# Tuning a nanobody against a TrfB repressor domain protein

The target is a TrfB transcriptional repressor domain-containing protein from Methylomonas: MPAKRRLTEREFASVRPLLRISPERQDAAYAVLVANESYTTVAAQYGCSRQSIGDAVNSVWDTYQKVLASQAAEDDSLIPPGWERVTLVAPTEIISAFRNVINAFRHESEKSGH

The starting binder is a nanobody, numbered sequentially rather than by an antibody scheme: QVQLVQSGGGLVQAGGSLRLSCAASVRDFIILRLGWYRQAPGKQRELVADISLAGNTKYADSGKGRFTISRDNAKNTVYLQMNRLKPEDTAVYYCHARFYPYNPEDAWGQGTQVTVSS

Computed backbone of the complex, before any changes:
């Protein structure tokens, strides 16, 4: 079986405003995805079918995947051609000098404008 | 069983603020539906606010816009922030918890007095 789909509380909270399912279905999906309750337990305790719980879970999961895809596309669009993002650990003086060089280069690129 | 221990409350002048806290002794706090109720002398206990496990909130009209329910699942605690308090808010406040809509064994806190002087 593939790994069970799970969300953290923060991940669930990030998509909750975007969900179009009822509050009761949101609670059911939370119980499965965040609290790790079984479909059978949630179906019995919420008085609905396992299919209905599955539909709610899928709706939340798909919404979260769309948020991730949208964020990834947005992040890519923020990196100009010929540039890249890196993470460095270096002395503060070197980082400051590097930032100054980058800022100067960026300013010159914006003046060129094309 | 869920045990609920309340803190906060007391005497405050009209226009003031109070924050009520309710700590739960339970393994599965994150699946609880939590709420705050109040009962003034000679009146029935009434809902003030509740919050579902997914974070969906409901507020009684009497406190809407002034009261905020929140939960901290890391501390097993639910809060009621009460702002712009009025003498009409004077009551004993109770926290409430239940696990599921169709099998509601619920639990109540011990109650805390809130008194708003004019």
């Amino acid at each position: 079986m593939p790994a069970k789909r799970r969300l953290t509380e923060r991940e669930f909270a990030s998509v909750r405003p975007l969900l179009r399912i009822s509050p009761e279905r949101q609670d059911a999906a939370y119980a499965v995805l965040v609290a790790n309750e079984s479909y059978t337990t949630v179906a019995a305790q919420y008085g609905c079918s396992r299919q209905s719980i599955g539909d709610a879970v899928n709706s939340v999961w798909d919404t979260y995947q769309k948020v991730l895809a949208s964020q990834a596309a947005e992040d890519d669009s923020l990196i100009p051609p010929g540039w890249e993002r890196v993470t460095l650990v270096a002395p503060t003086e070197i980082i400051s000098a590097f930032r100054n060089v980058i800022n100067a280069f960026r300013h010159e690129s914006e003046k060129s404008g094309h | 069983q869920v045990q609920l221990v309340q803190s906060g409350g007391g005497l405050v002048q009209a226009g003031g603020s109070l924050r009520l806290s309710c700590a739960a002794s339970v393994r599965d706090f994150i699946i609880l539906r939590l709420g705050w109720y109040r009962q003034a002398p000679g009146k029935q206990r009434e809902l003030v606010a509740d919050i579902s496990l997914a974070g969906n909130t409901k507020y009684a009209d009497s406190g809407k816009g002034r009261f905020t329910i929140s939960r901290d699942n890391a501390k097993n605690t639910v809060y009621l922030q009460m702002n712009r308090l009025k003498p009409e808010d004077t009551a004993v406040y109770y926290c409430h918890a239940r696990f599921y809509p169709y099998n509601p064994e619920d639990a109540w806190g011990q109650g805390t007095q809130v008194t708003v002087s004019s």

The site is largely helical. The binder's CDR2 loop sits around target Asp27 and Tyr30, CDR1 touches target Ala35, and CDR3 lies against target Gln45 and Tyr46. All structures and outcomes here are computed, and none has been checked by experiment.

## Trial 1: I30T+Y102D

Binder Ile30 in CDR1 touches target Ala35, while Tyr102 in CDR3 rests on target Gln45, Tyr46 and Gly47. Can I30T+Y102D out-bind the starting design?

Prediction: No, it falls far short. No reliable binding pose emerges. Both replacements offer less nonpolar surface, but their effects cannot be separated.

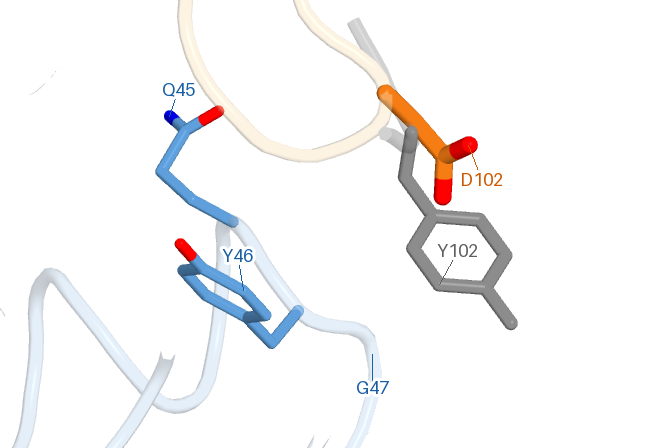
Y102D beside target Gln45, Tyr46 and Gly47, with the old side chain gray, the new one orange and target residues blue. Throughout, dashed lines are the polar contacts of just the one model drawn; the discussion ignores those that don't recur across predictions.

## Trial 2: I30M+G55Y

Binder Ile30 contacts target Ala35, and Gly55 in CDR2 only grazes target Arg16. Does I30M+G55Y leave binding unchanged?

Prediction: No, binding goes up, and this becomes the working design. Met30 reaches target Tyr30, Val34 and Ala35. Tyr55 lies against target Glu9 and Tyr30, hydrogen-bonding to the glutamate. The added contact probably outweighs small packing losses elsewhere, though either mutation could be responsible.

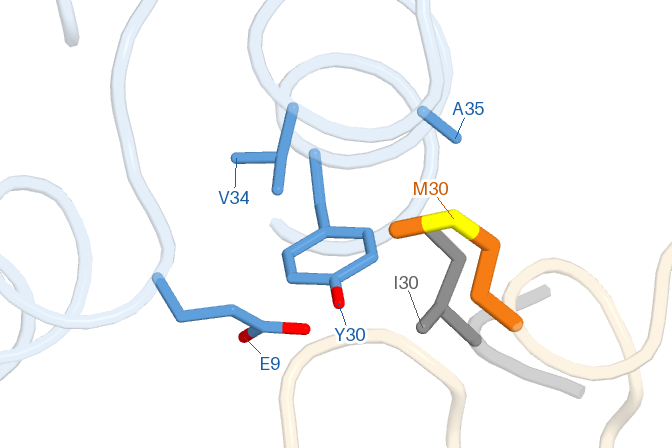
I30M with target Glu9, Tyr30, Val34 and Ala35.

## Trial 3: S52F

Binder Ser52 in CDR2 hydrogen-bonds to target Asp27. Should we expect S52F to boost binding?

Prediction: No, expect a steep decline. The binder finds no convincing placement. Phenylalanine lacks serine's hydroxyl, and its ring probably crowds the aspartate.

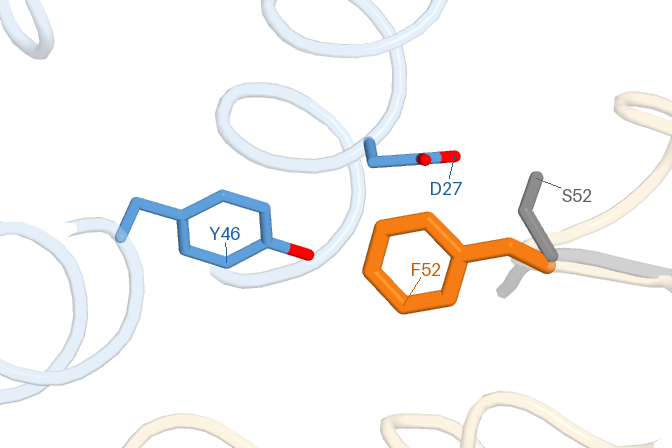
S52F with target Asp27 and Tyr46.

## Trial 4: L32K

Binder Leu32 in CDR1 has no consistent contact with the target. Can L32K out-bind the working design?

Prediction: Yes, it can, and the mutation is kept. Lys32 forms a salt bridge with target Glu24, and the pose shifts. Binder Arg27 now pairs with target Glu37, binder Phe29 gains target Ala31 and Glu37, and binder Met30 leaves its former partners. Better charge matching with this acidic surface likely helps.

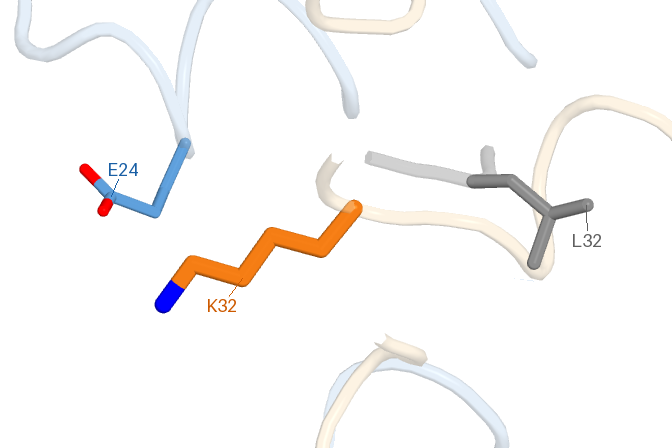
L32K with target Glu24.

## Trial 5: S52L

Binder Ser52 still hydrogen-bonds to target Asp27. Does S52L leave binding unchanged?

Prediction: No, binding drops sharply, with no dependable pose. Leucine is smaller than phenylalanine but equally unable to replace the hydrogen bond, suggesting a need for a small polar side chain.

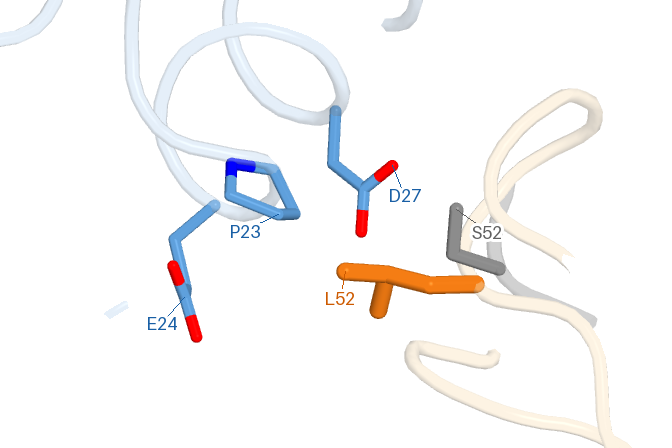
S52L with target Pro23, Glu24 and Asp27.

## Trial 6: Y55H

Binder Tyr55 hydrogen-bonds to target Glu9 and Tyr30 and leans on target Arg16 and Tyr30. Should we expect Y55H to boost binding?

Prediction: No, expect a large decline. His55 still engages target Glu9 and Arg16 but loses Tyr30, while binder Phe29 loses target Ala31 and Val42. The smaller ring apparently cannot span the same patch.

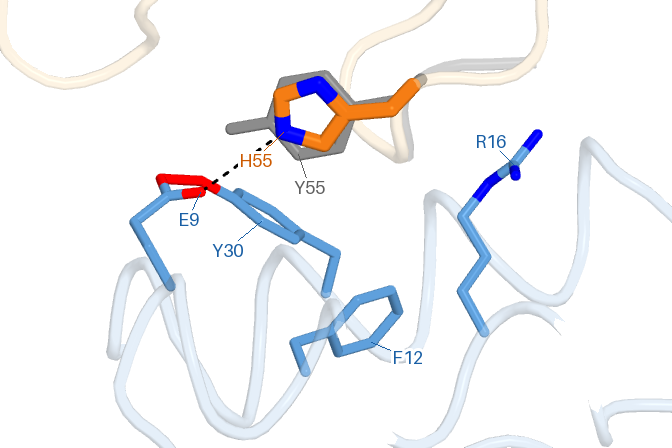
Y55H with target Glu9, Phe12, Arg16 and Tyr30.

## Trial 7: N56D

Binder Asn56 in CDR2 touches target Pro23 and hydrogen-bonds to target Gln26. Can N56D out-bind the working design?

Prediction: No, it falls far short, and its placement is uncertain. Aspartate has a similar shape, so the likely trouble is the lost hydrogen-bond donor or the added negative charge near an acidic surface.

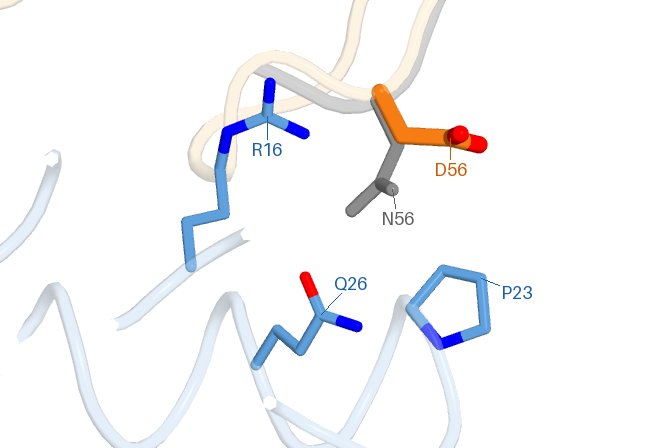
N56D with target Arg16, Pro23 and Gln26.

## Trial 8: M30T+Y102D

Binder Met30 now rests on target Gln45, which binder Tyr102 only brushes. Does M30T+Y102D leave binding unchanged?

Prediction: No, binding goes far down, with no trustworthy pose. Trial 1 produces the same pair of residues. Short, branched threonine may suit CDR1 poorly, but neither trial isolates it.

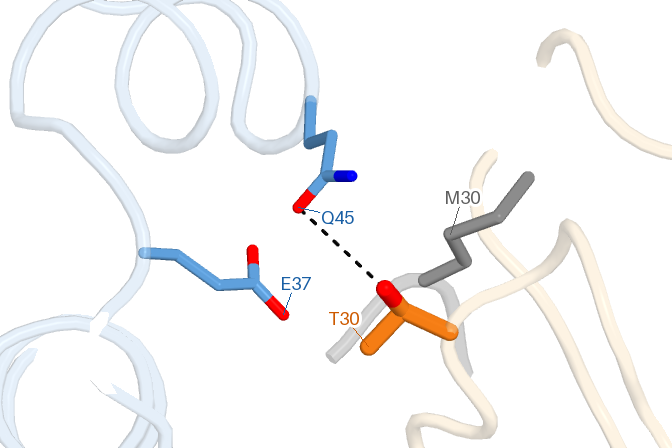
M30T with target Glu37 and Gln45.

## Trial 9: L53R+Y55S

Binder Leu53 in CDR2 nestles against target Asp27, Tyr30 and Ala31, while binder Tyr55 contacts target Glu9, Arg16 and Tyr30. Should we expect L53R+Y55S to boost binding?

Prediction: No, expect a severe decline. No clear pose is found, perhaps because both mutations disturb the packing around target Tyr30.

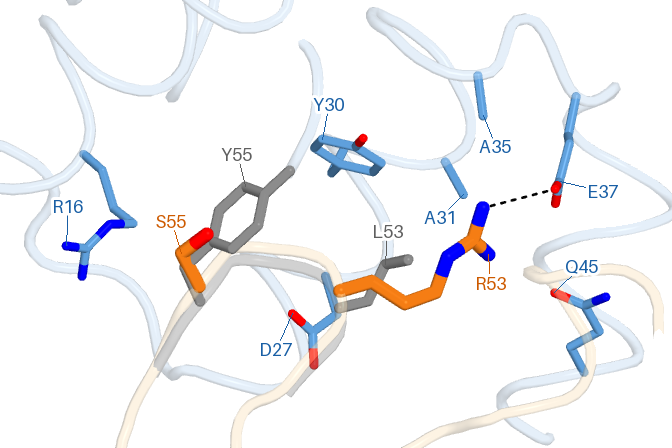
L53R+Y55S with target residues including Arg16, Asp27, Tyr30 and Ala31.

## Trial 10: S52Y+Y100K

Binder Ser52 and CDR3's Tyr100 both hydrogen-bond to target Asp27, and Tyr100 also contacts target Glu24, Gln45 and Tyr46. Can S52Y+Y100K out-bind the working design?

Prediction: No, it falls far short and has no settled pose. Bulk at position 52 could explain this alone, leaving the effect of Lys100 unknown.

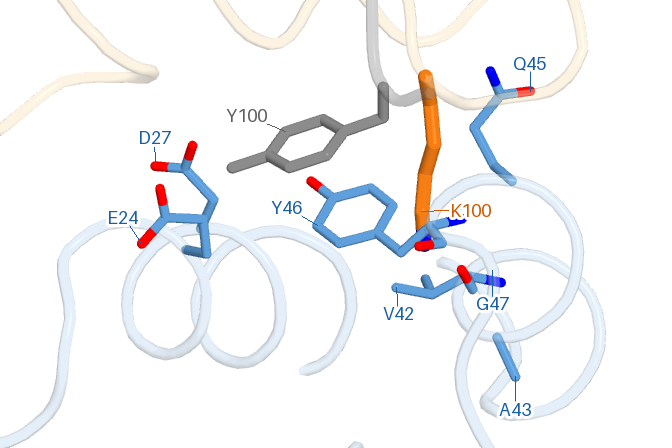
Y100K with target residues including Glu24, Asp27, Gln45 and Tyr46.

## Trial 11: F29Y+Y100K

Binder Phe29 in CDR1 sits among target Ala31, Glu37, Thr41, Val42 and Gln45, and binder Tyr100 bridges target Asp27 and Tyr46. Does F29Y+Y100K leave binding unchanged?

Prediction: No, binding falls steeply, without a credible pose. An extra hydroxyl may not fit at position 29, or lysine may poorly replace the ring at 100.

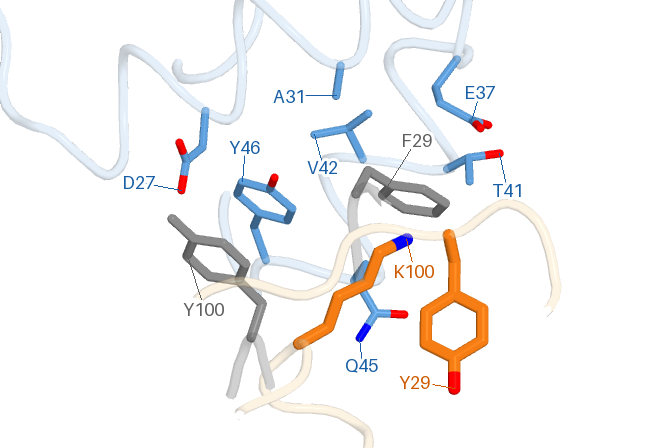
F29Y+Y100K with target residues including Asp27, Ala31, Val42 and Tyr46.

## Trial 12: L53R

Binder Leu53 fits against target Asp27, Tyr30 and Ala31, with a backbone hydrogen bond to the aspartate. Should we expect L53R alone to boost binding?

Prediction: No, expect a large decline. Even with binder Tyr55 intact, the pose is unresolved. Long, charged arginine probably suits this partly nonpolar spot badly, despite the nearby acid.

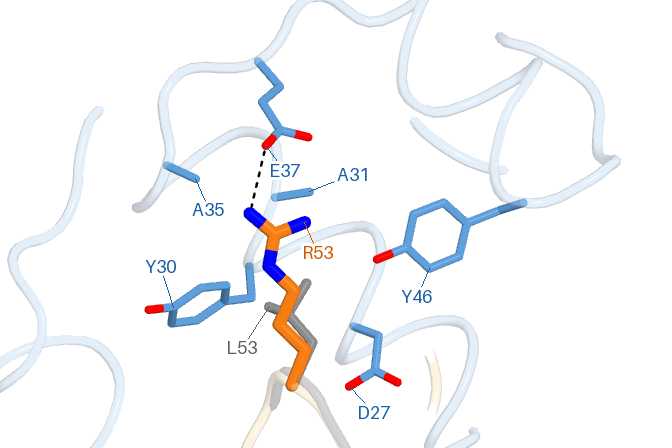
L53R with target residues including Asp27, Tyr30 and Ala31.

## Trial 13: D28T+Y102D

Binder Asp28 in CDR1 lies near the similarly charged target Glu37, and binder Tyr102 skims target Gln45. Can D28T+Y102D out-bind the working design?

Prediction: Yes, it can, and both mutations are kept. Neither new residue makes a lasting target contact. Binder Phe29 gains packing against target Tyr46, while binder Pro101 loses it and binder Asn56 leaves target Pro23. Relief of charge repulsion is a plausible cause, though D28T is never tried alone. Tolerance of Asp102 here casts suspicion on Thr30 in trials 1 and 8.

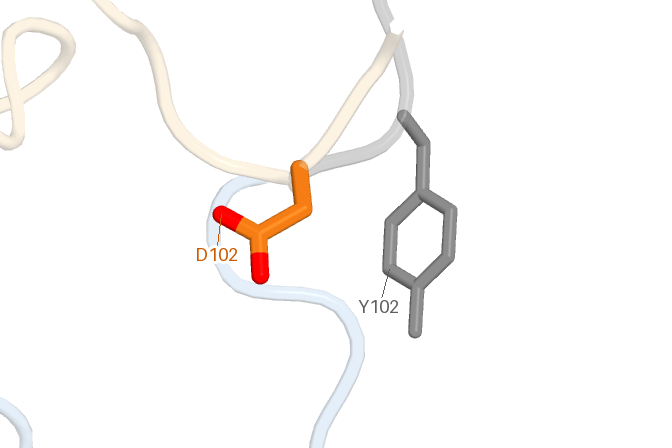
Y102D, with no target residue near enough to draw.

## Trial 14: L53I

Binder Leu53 retains its contacts with target Asp27, Tyr30 and Ala31. Does L53I leave binding unchanged?

Prediction: Yes, roughly unchanged, so the working design keeps leucine. Ile53 touches target Asp27 and Tyr30 but gives up Ala31 and the backbone hydrogen bond. Binder Lys32 loses its salt bridge, and binder Phe29 its packing against target Tyr46. Similar hydrophobic bulk may be enough, although the contacts do not explain why these losses cost so little.

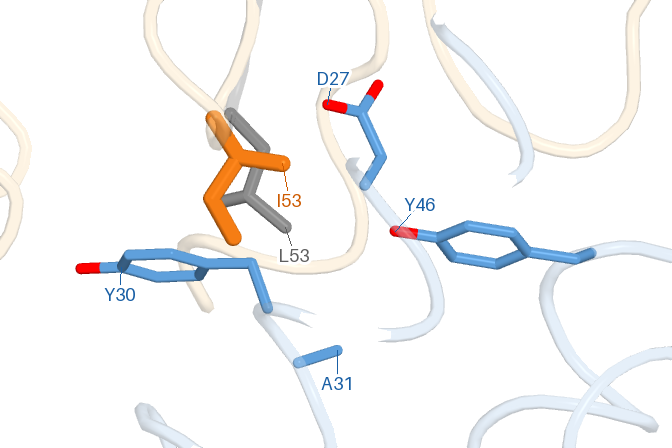
L53I with target Asp27, Tyr30, Ala31 and Tyr46.

## Trial 15: A54N

Binder Ala54 in CDR2 tucks against target Phe12, Gln26 and Asp27, its backbone hydrogen-bonded to the aspartate. Should we expect A54N to boost binding?

Prediction: No, expect a sharp decline. Asn54 adds hydrogen bonds to target Arg16 and Asp27, but binder Ser52 and Leu53 lose theirs to that aspartate. The larger side chain seems to displace its neighbours.

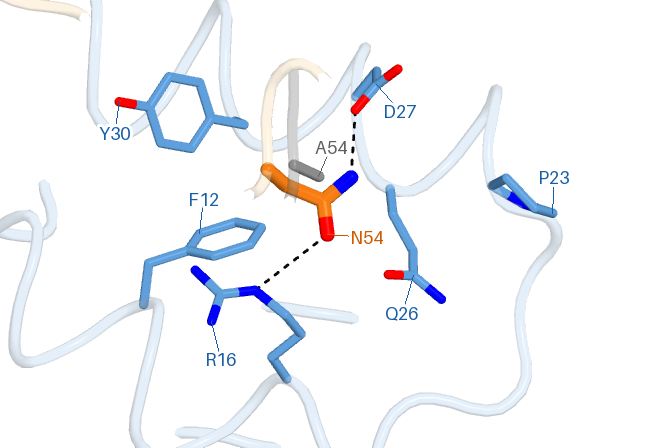
A54N with target residues including Phe12, Arg16, Asp27 and Tyr30.

## Trial 16: L53T

Binder Leu53 presents a nonpolar side chain to target Asp27, Tyr30 and Ala31. Can L53T out-bind the working design?

Prediction: No, it falls short. Thr53 keeps the backbone hydrogen bond but otherwise loses the same contacts as isoleucine. Since isoleucine ties, threonine's smaller size and greater polarity are the likelier cost.

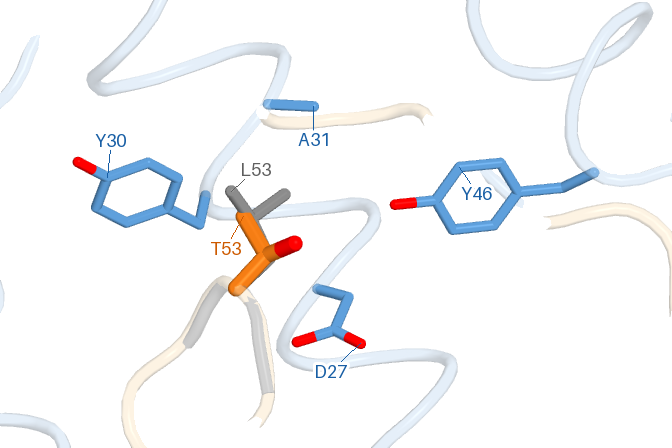
L53T with target Asp27, Tyr30, Ala31 and Tyr46.

## What this target wants from a binder

The best design comes from trial 13, carries D28T+I30M+L32K+G55Y+Y102D, and is predicted to bind far better than the start, in a confidently modelled pose.

Its sequence is: QVQLVQSGGGLVQAGGSLRLSCAASVRTFMIKRLGWYRQAPGKQRELVADISLAYNTKYADSGKGRFTISRDNAKNTVYLQMNRLKPEDTAVYYCHARFYPDNPEDAWGQGTQVTVSS

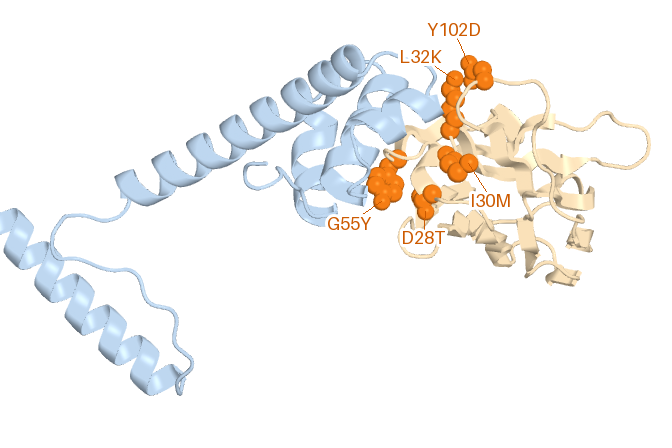
The final complex, with the target pale blue, the binder pale orange and side chains changed from the start as orange spheres.

The predictions favor a CDR2 that fits closely around target Asp27 and Tyr30. On the binder, that means a small hydroxyl side chain at 52, leucine or isoleucine at 53, and compact alanine at 54. Tyrosine at 55 reaches target Glu9 and Tyr30, and a neutral amide at 56 bonds to target Gln26.

Binder Phe29 and Tyr100 supply broad aromatic contact around target Gln45 and Tyr46, although neither is mutated alone. Positive side chains at binder positions 27 and 32 complement target Glu37 and Glu24, and a neutral residue at binder position 28 may avoid repulsion.

The predictions disfavor bulk at binder positions 52 and 54, charged or polar residues at 53, a smaller ring at 55 and an acid at 56. Threonine at 30 and lysine at 100 also merit caution, though that evidence comes only from paired mutations.